# Changing side chains on a minibinder for a DUF2493 protein

The target, a DUF2493 domain-containing protein from a marine sediment metagenome (possibly one domain of it): MKLLVTGDREWDRTDSMVDAFEDLFGTYNVKPSDIILIHGNCRGADKMAGEIGEFLGIDVRSYPAHWRHTDECLKDCREMQGRPAGVIRNGKMLTDNPDIELALSFHTDLAKSKGTGDMCRRVDKAGIDRRHFDD

The starting design, a 74-residue minibinder: MSRRRSSSSSSDRESRRRFLREQMRYYIRKFLSLRRKLDKSKGNPSKSKSAEETMSLYREEFMELMDMYDSLDQ

This is the structural model for those sequences.
Amino acid sequence: MKLLVTGDREWDRTDSMVDAFEDLFGTYNVKPSDIILIHGNCRGADKMAGEIGEFLGIDVRSYPAHWRHTDECLKDCREMQGRPAGVIRNGKMLTDNPDIELALSFHTDLAKSKGTGDMCRRVDKAGIDRRHFDD
Amino acid sequence: MSRRRSSSSSSDRESRRRFLREQMRYYIRKFLSLRRKLDKSKGNPSKSKSAEETMSLYREEFMELMDMYDSLDQ
Repeated sequence: MKLLVTGDREWDRTDSMVDAFEDLFGTYNVKPSDIILIHGNCRGADKMAGEIGEFLGIDVRSYPAHWRHTDECLKDCREMQGRPAGVIRNGKMLTDNPDIELALSFHTDLAKSKGTGDMCRRVDKAGIDRRHFDD
Repeated sequence: MSRRRSSSSSSDRESRRRFLREQMRYYIRKFLSLRRKLDKSKGNPSKSKSAEETMSLYREEFMELMDMYDSLDQ
């Protein structure tokens, strides 16, 4: 199962996220070793999911935003041309992973979020099932 | 006198499932707490090695609990 996680950069509710993963394991009859977890490498929900995923033996794959070019970038890197790095990263997560089966979103007020809201809209538009957690 | 009040198989499994979930969460919390302490003690090789060994032990205990939990669904 390929899983995407997005959420609040202030998310600190460990028990809520653990409950979400355990419910996922039961609902889909999967083990942590059967999961690939995709996240945007932000603090809060992304970092927490990555840490819990590593503990559980999940294959965690991070997608950091390309806020500036590094020596590892191609000379003509198109991801940074005239677009915000975070928005480009969110699009890349879906285009590189057309096989995402489920997304989890963690935010206390999704309607007022910008980054999490953008990722959720992209996920929904792609027809990917999404489970939201606000507590 | 014959006592026919045995807990049903389903009720007993549910109690064991809840207990195992609580134990699994305990080890997740212990791991995260120790990881944050490790970040604060960066630069002390003796403390870092001890913390990493303890985190590995917590992961082993968690994996045993998960195996038991999975067995309840068979």

The target site is mostly helical. It includes the nonpolar Val18, Phe25, Met48, Ile52, Phe55 and Leu56, and the acidic Asp15, Asp19, Glu22, Asp23, Glu51 and Glu54.

Nothing here is measured in a lab: structures and outcomes both come from a prediction model. Each trial changes the baseline, the best binder so far, and is carried forward only if it ranks better.

## Trial 1: Tyr58 to Leu, Phe62 to Tyr

Both changes are on the binder's second helix. The starting design has no reliable placement on the target, so neither old residue has contacts to report. The pair ranks about the same and is dropped. The placement remains uncertain, which leaves little to interpret.

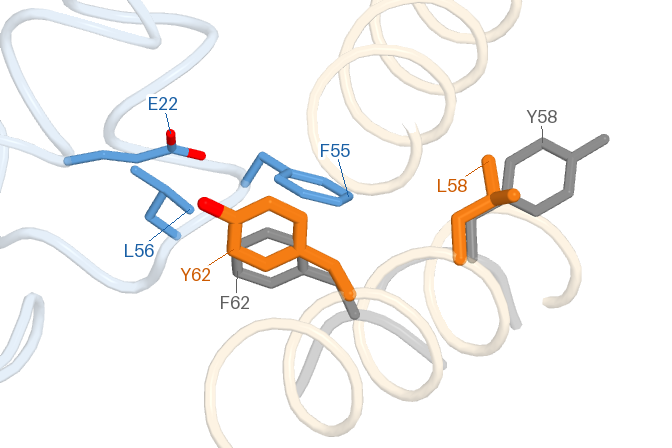
Tyr58 to Leu and Phe62 to Tyr with target Glu22, Phe55 and Leu56, showing old side chains in gray, new ones in orange and target residues in blue. In every panel, a dashed line is a polar contact in that particular model; the discussion ignores those that don't recur across predictions.

## Trial 2: Arg25 to Lys, Arg29 to His

These arginines sit one turn apart on the binder's first helix, with no dependable contacts. Expected affinity is essentially unchanged. The model still cannot place the binder, and the baseline stays.

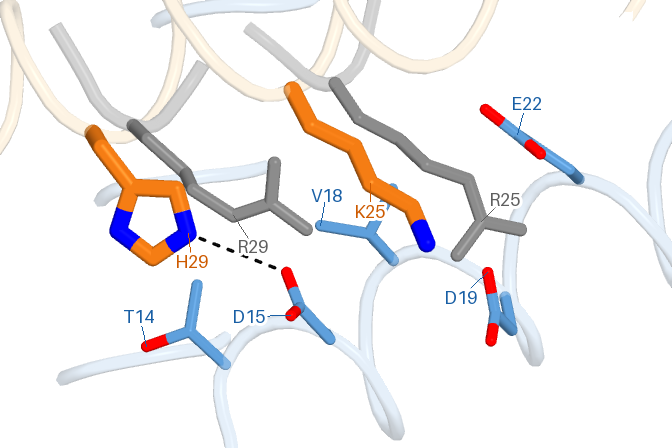
Arg25 to Lys and Arg29 to His, with target Asp15, Val18, Asp19 and Glu22.

## Trial 3: Arg25 to Lys

Here Arg25, with no assignable partner, is shortened on its own while keeping its charge. The ranking holds level. No trustworthy complex emerges, so the change is set aside.

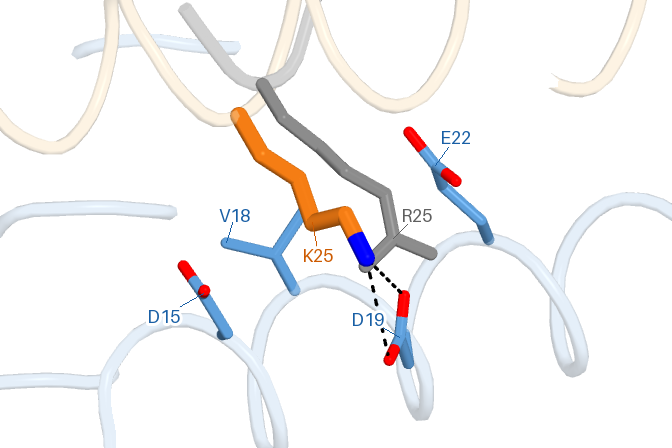
Arg25 to Lys, with target Asp15, Val18, Asp19 and Glu22.

## Trial 4: Arg29 to Lys

The same swap is made at Arg29, which also lacks established contacts. The design ranks far better and becomes the baseline.

The binder now has a defined position, with Lys29 forming a salt bridge to target Asp15 and resting against Val18. Lysine may suit this spot by offering a charged tip to the acid and a hydrocarbon stem to the valine. Arginine has similar features, though, so chemistry alone hardly explains the size of the gain.

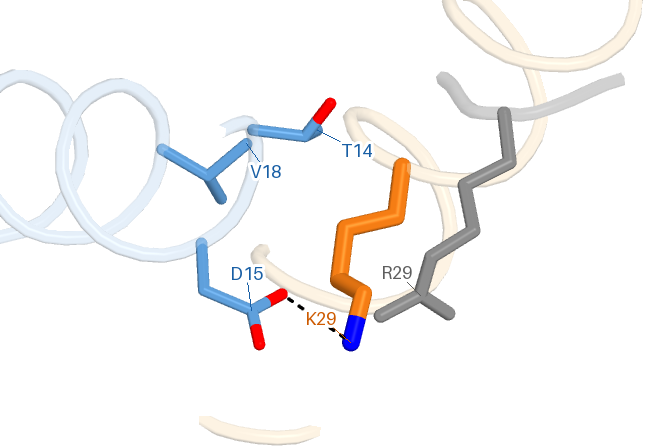
Arg29 to Lys, with target Thr14, Asp15 and Val18.

## Trial 5: Arg21 to Met, Leu32 to Phe

On the first helix, Arg21 forms salt bridges with target Glu22 and Asp23 and touches Gly26, while Leu32 nestles against target Thr14, Met48 and Ile52. Replacing both is expected to reduce affinity sharply, and the placement becomes unreliable. Lost charge pairing and added bulk are both plausible causes, which this trial cannot separate.

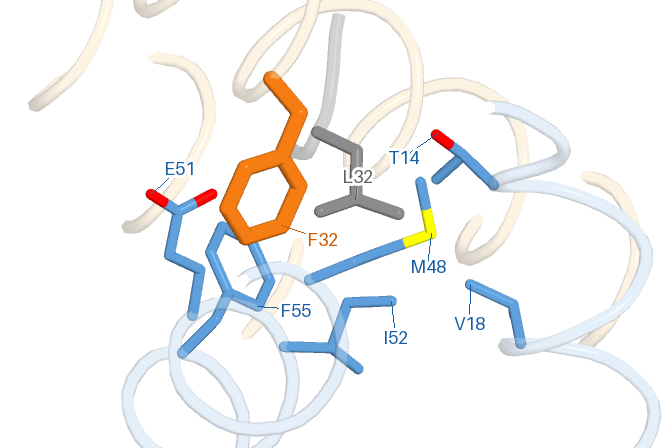
Leu32 to Phe, with target Thr14, Met48, Ile52 and Phe55.

## Trial 6: Tyr27 to Ser

Tyr27, on the first helix, only grazes target Phe55. With serine there, the design ranks far worse.

Serine still brushes Phe55, but the binder's Tyr58 loses its contact with that ring. Perhaps Tyr27 braces the two binder helices, since its direct contact seems too slight to account for the drop.

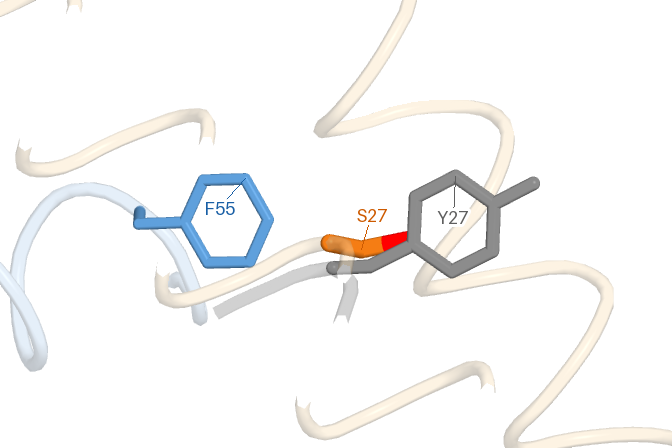
Tyr27 to Ser, with target Phe55.

## Trial 7: Phe31 to His, Leu32 to Ile

The binder's Phe31 lies against target Glu51 and Phe55, and neighboring Leu32 against target Thr14, Met48 and Ile52. A large loss of affinity is predicted, and the model no longer settles on a complex. Histidine is more polar than phenylalanine, and isoleucine branches closer to the backbone than leucine. Either could upset this largely nonpolar patch.

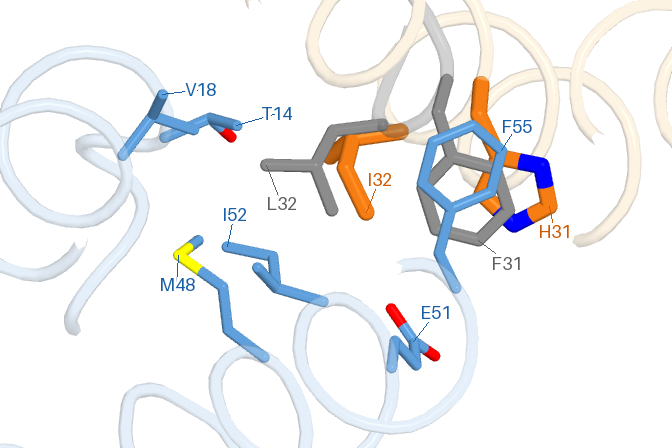
Phe31 to His and Leu32 to Ile, with target Met48, Glu51, Ile52 and Phe55.

## Trial 8: Ile28 to Phe, Arg36 to Asn

Along the first helix, Ile28 contacts target Val18 and Ile52, and Arg36 donates a hydrogen bond to target Thr14. This variant ranks far worse and cannot be placed reliably. The ring may crowd the interface, or asparagine may be too short to replace arginine; neither is tested alone.

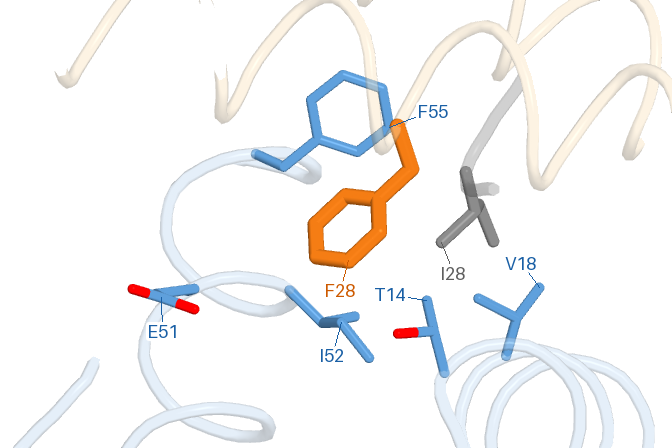
Ile28 to Phe, with target Val18, Ile52 and Phe55.

## Trial 9: Phe31 to Tyr

This adds one hydroxyl to the binder ring that meets target Glu51 and Phe55. Predicted affinity falls steeply.

Tyr31 keeps only Phe55. Elsewhere, binder Ile28 leaves target Ile52 and Arg21 loses both salt bridges, although binder Arg25 gains one with target Glu22. The hydroxyl may be hard to accommodate, shifting the whole helix.

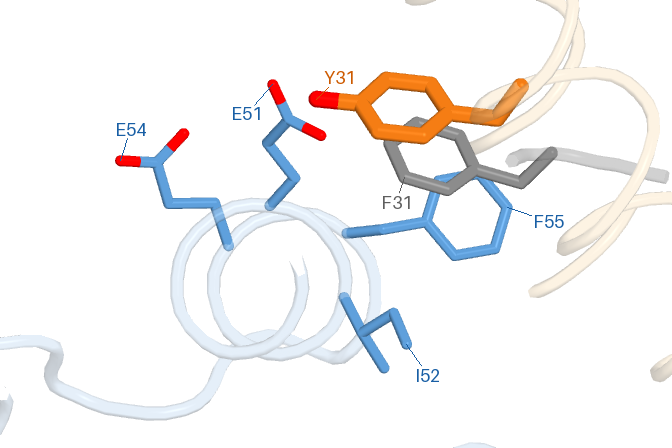
Phe31 to Tyr, with target Glu51, Ile52, Glu54 and Phe55.

## Trial 10: Arg59 to Val

From the second helix, Arg59 lies along target Phe55 and hydrogen-bonds to its backbone. The valine version ranks far worse, with no dependable placement. Valine's short side chain cannot donate that bond and is less favorable in a helix, both likely costs.

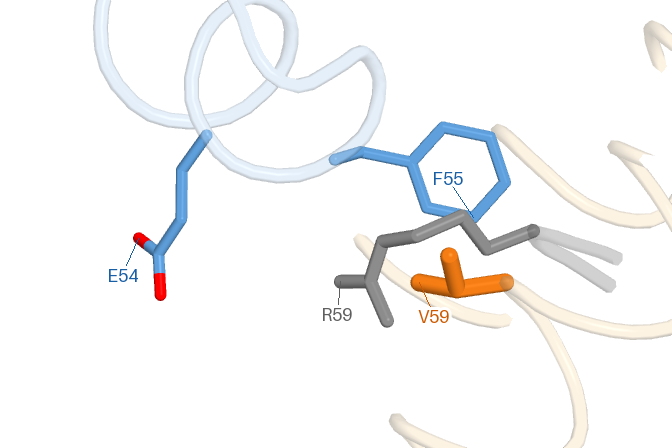
Arg59 to Val, with target Glu54 and Phe55.

## Trial 11: Leu32 to Met, Phe62 to Ile

Leu32 meets target Thr14, Met48 and Ile52, while Phe62 spans target Phe25, Phe55 and Leu56. Together, the changes are expected to reduce affinity.

Each new residue gives up one target partner: Met32 loses Met48, and Ile62 loses Phe25. Binder Met63 also leaves target Leu56, which binder Ile28 picks up. Thinner nonpolar coverage is a reasonable explanation, but the blame cannot be divided.

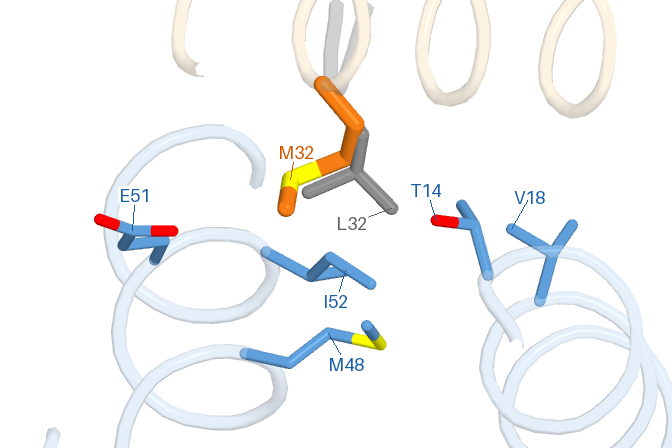
Leu32 to Met, with target Thr14, Met48 and Ile52.

## Trial 12: Arg25 to Thr

In this baseline, binder Arg25 touches target Val18 and pairs with Asp19. Threonine ranks far worse and leaves the binder's position uncertain. It has neither the reach nor the charge for that salt bridge, suggesting that this position needs a long, basic side chain.

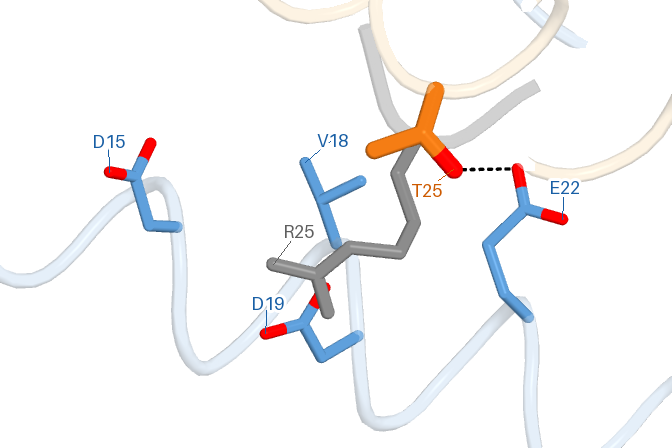
Arg25 to Thr, with target Asp15, Val18, Asp19 and Glu22.

## Trial 13: Leu32 to Phe

Phenylalanine now replaces Leu32 alone, at its spot against target Thr14, Met48 and Ile52. The result ranks worse.

The ring gains target Glu51 and Phe55 but loses Met48. Salt bridges also shuffle, with binder Arg21 losing target Glu22 and binder Arg25 gaining target Asp23. Leucine's shape probably fits better, even though phenylalanine touches more. The drop is smaller than in trial 5, hinting that Arg21 to Met carries its own cost there.

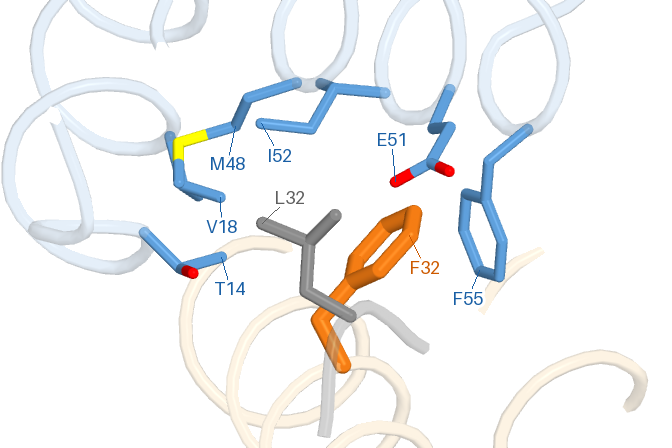
Leu32 to Phe, with target Thr14, Met48, Glu51, Ile52 and Phe55.

## Trial 14: Arg35 to His

Arg35, on the first helix, rests against target Glu51. The change is expected to reduce affinity greatly.

His35 keeps that contact and adds a hydrogen bond to it, but binder Leu32 loses target Met48, and Arg21 loses its bridge to target Asp23. A shorter, mostly neutral residue may serve this acidic edge poorly.

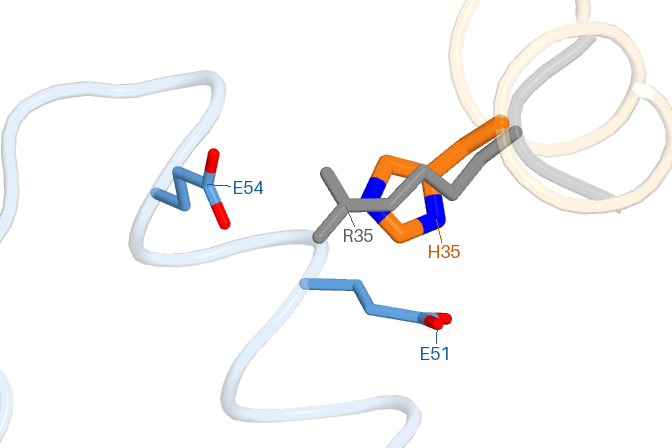
Arg35 to His, with target Glu51 and Glu54.

## Trial 15: Arg25 to Lys

The change from trial 3 is applied to the Lys29 baseline, where Arg25 contacts target Val18 and bridges to Asp19. It ranks better and is carried forward.

Lys25 preserves both interactions and lies more closely along target Asp19 and Glu22. It seems to supply the needed charge with a snugger fit. Its lack of effect earlier may reflect a binder that had no settled position to refine.

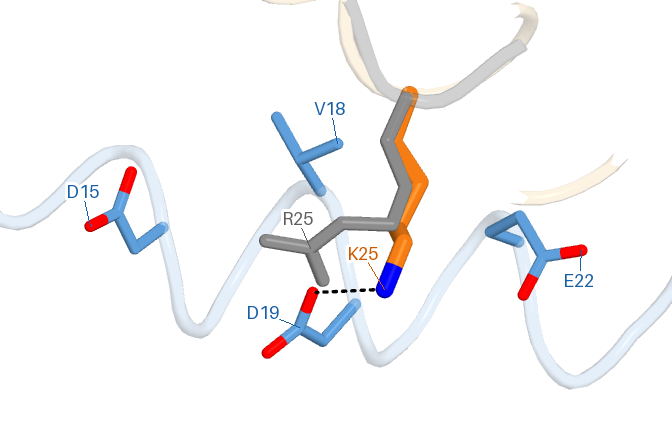
Arg25 to Lys, with target Asp15, Val18, Asp19 and Glu22.

## Trial 16: Ile28 to Leu, Tyr69 to Phe

Ile28 now contacts target Val18, Ile52 and Phe55, and Tyr69 on the second helix sits against target Gly26. The pair is expected to enhance affinity, and both enter the baseline.

Leu28 trades Ile52 for target Leu56, while Phe69 stays on Gly26. Leucine's different branching and greater helix preference could help, as could shedding a hydroxyl at 69. The credit belongs to the pair.

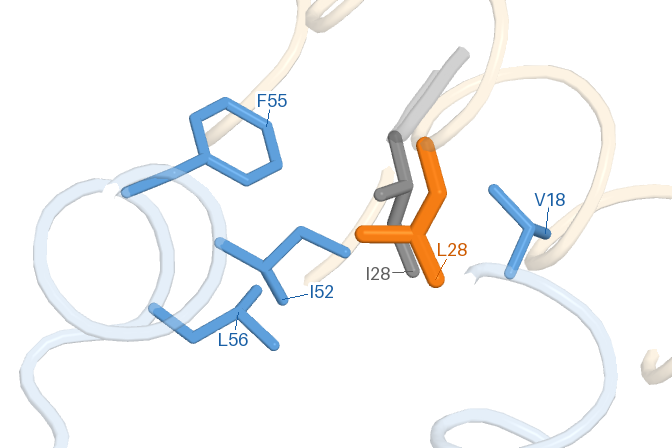
Ile28 to Leu, with target Val18, Ile52, Phe55 and Leu56.

## Trial 17: Arg35 to Lys

In the current baseline, Arg35 both touches target Glu51 and forms a salt bridge with it. With lysine, the design ranks far worse.

Lys35 retains both interactions, so local contacts do not explain the loss. Farther away, binder Arg21 loses target Asp23, Gly26 and Thr27. Since histidine also fares badly, arginine's reach and broad charged group may help hold the helix in position.

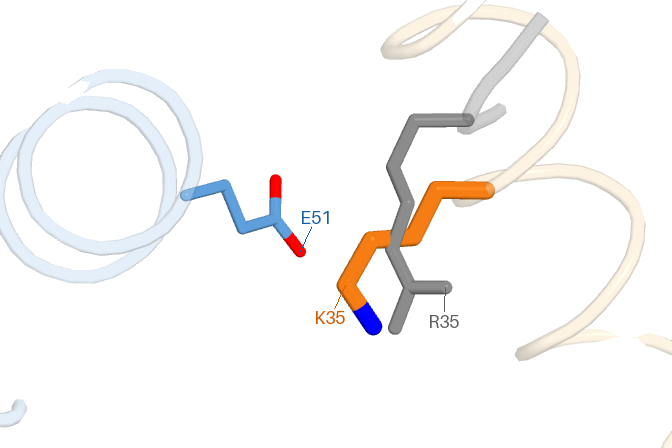
Arg35 to Lys, with target Glu51.

## Trial 18: Lys29 to Arg, Phe31 to Met

Binder Lys29 bridges to target Asp15 and touches Val18, while binder Phe31 meets target Glu51 and Phe55. This combination ranks better and becomes the baseline.

Arg29 keeps only Val18, and binder Arg35 loses its bridge to target Glu51. However, Met31 adds target Ile52 to the old ring's partners, and the binder's Met55 reaches the target's Phe55. Flexible, nonpolar methionine may settle in better than the rings tried at 31, though neither change is isolated. The Asp15 bridge appears dispensable in this setting.

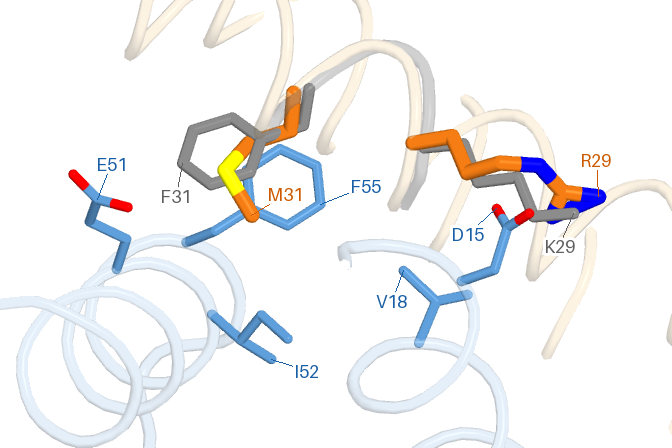
Lys29 to Arg and Phe31 to Met, with target Asp15, Val18, Glu51, Ile52 and Phe55.

## The best design

The design from trial 18 is the overall best: MSRRRSSSSSSDRESRRRFLREQMKYYLRKMLSLRRKLDKSKGNPSKSKSAEETMSLYREEFMELMDMFDSLDQ

It ranks far better than the start and has a confidently predicted interface. It carries Arg25 to Lys, Ile28 to Leu, Phe31 to Met and Tyr69 to Phe, with position 29 back at arginine.

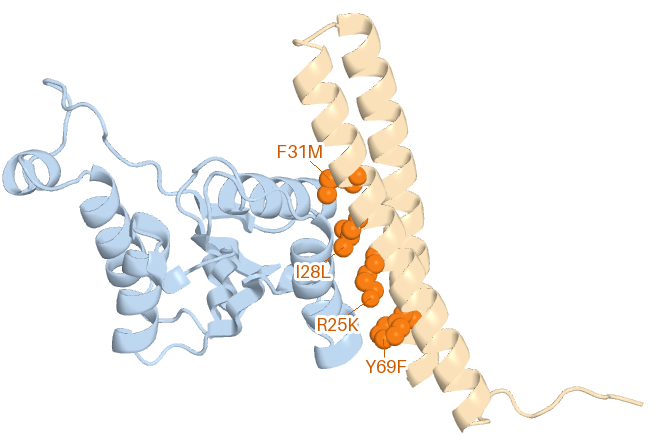
The whole final complex, with the target in pale blue, the binder in pale orange and side chains that differ from the start as orange spheres.

## What this target wants

The predictions favor a nonpolar center. Binder Leu28, Met31 and Leu32 together cover target Val18, Met48, Ile52, Phe55 and Leu56. From the second helix, Phe62, Met63 and Met66 extend that coverage toward target Phe25, and Phe69 meets target Gly26. Target Phe55 is the hub, also receiving binder Met55, Tyr58 and Arg59, with its backbone hydrogen bond.

Around that center, they favor long, basic side chains. Binder Arg21 pairs with target Glu22 and Asp23, and binder Lys25 with target Asp19. In the final model, binder Arg35 and Arg36 pair with target Glu54 and Glu51, respectively. Lysine and arginine are not interchangeable: lysine is preferred at 25, arginine at 35, and the choice at 29 seems to depend on its surroundings.

The single changes argue against threonine at binder position 25, serine at 27, tyrosine at 31, phenylalanine at 32, histidine or lysine at 35, and valine at 59. Extra contacts alone do not ensure a better prediction, and a residue with little target contact, like Tyr27, can still be worth keeping.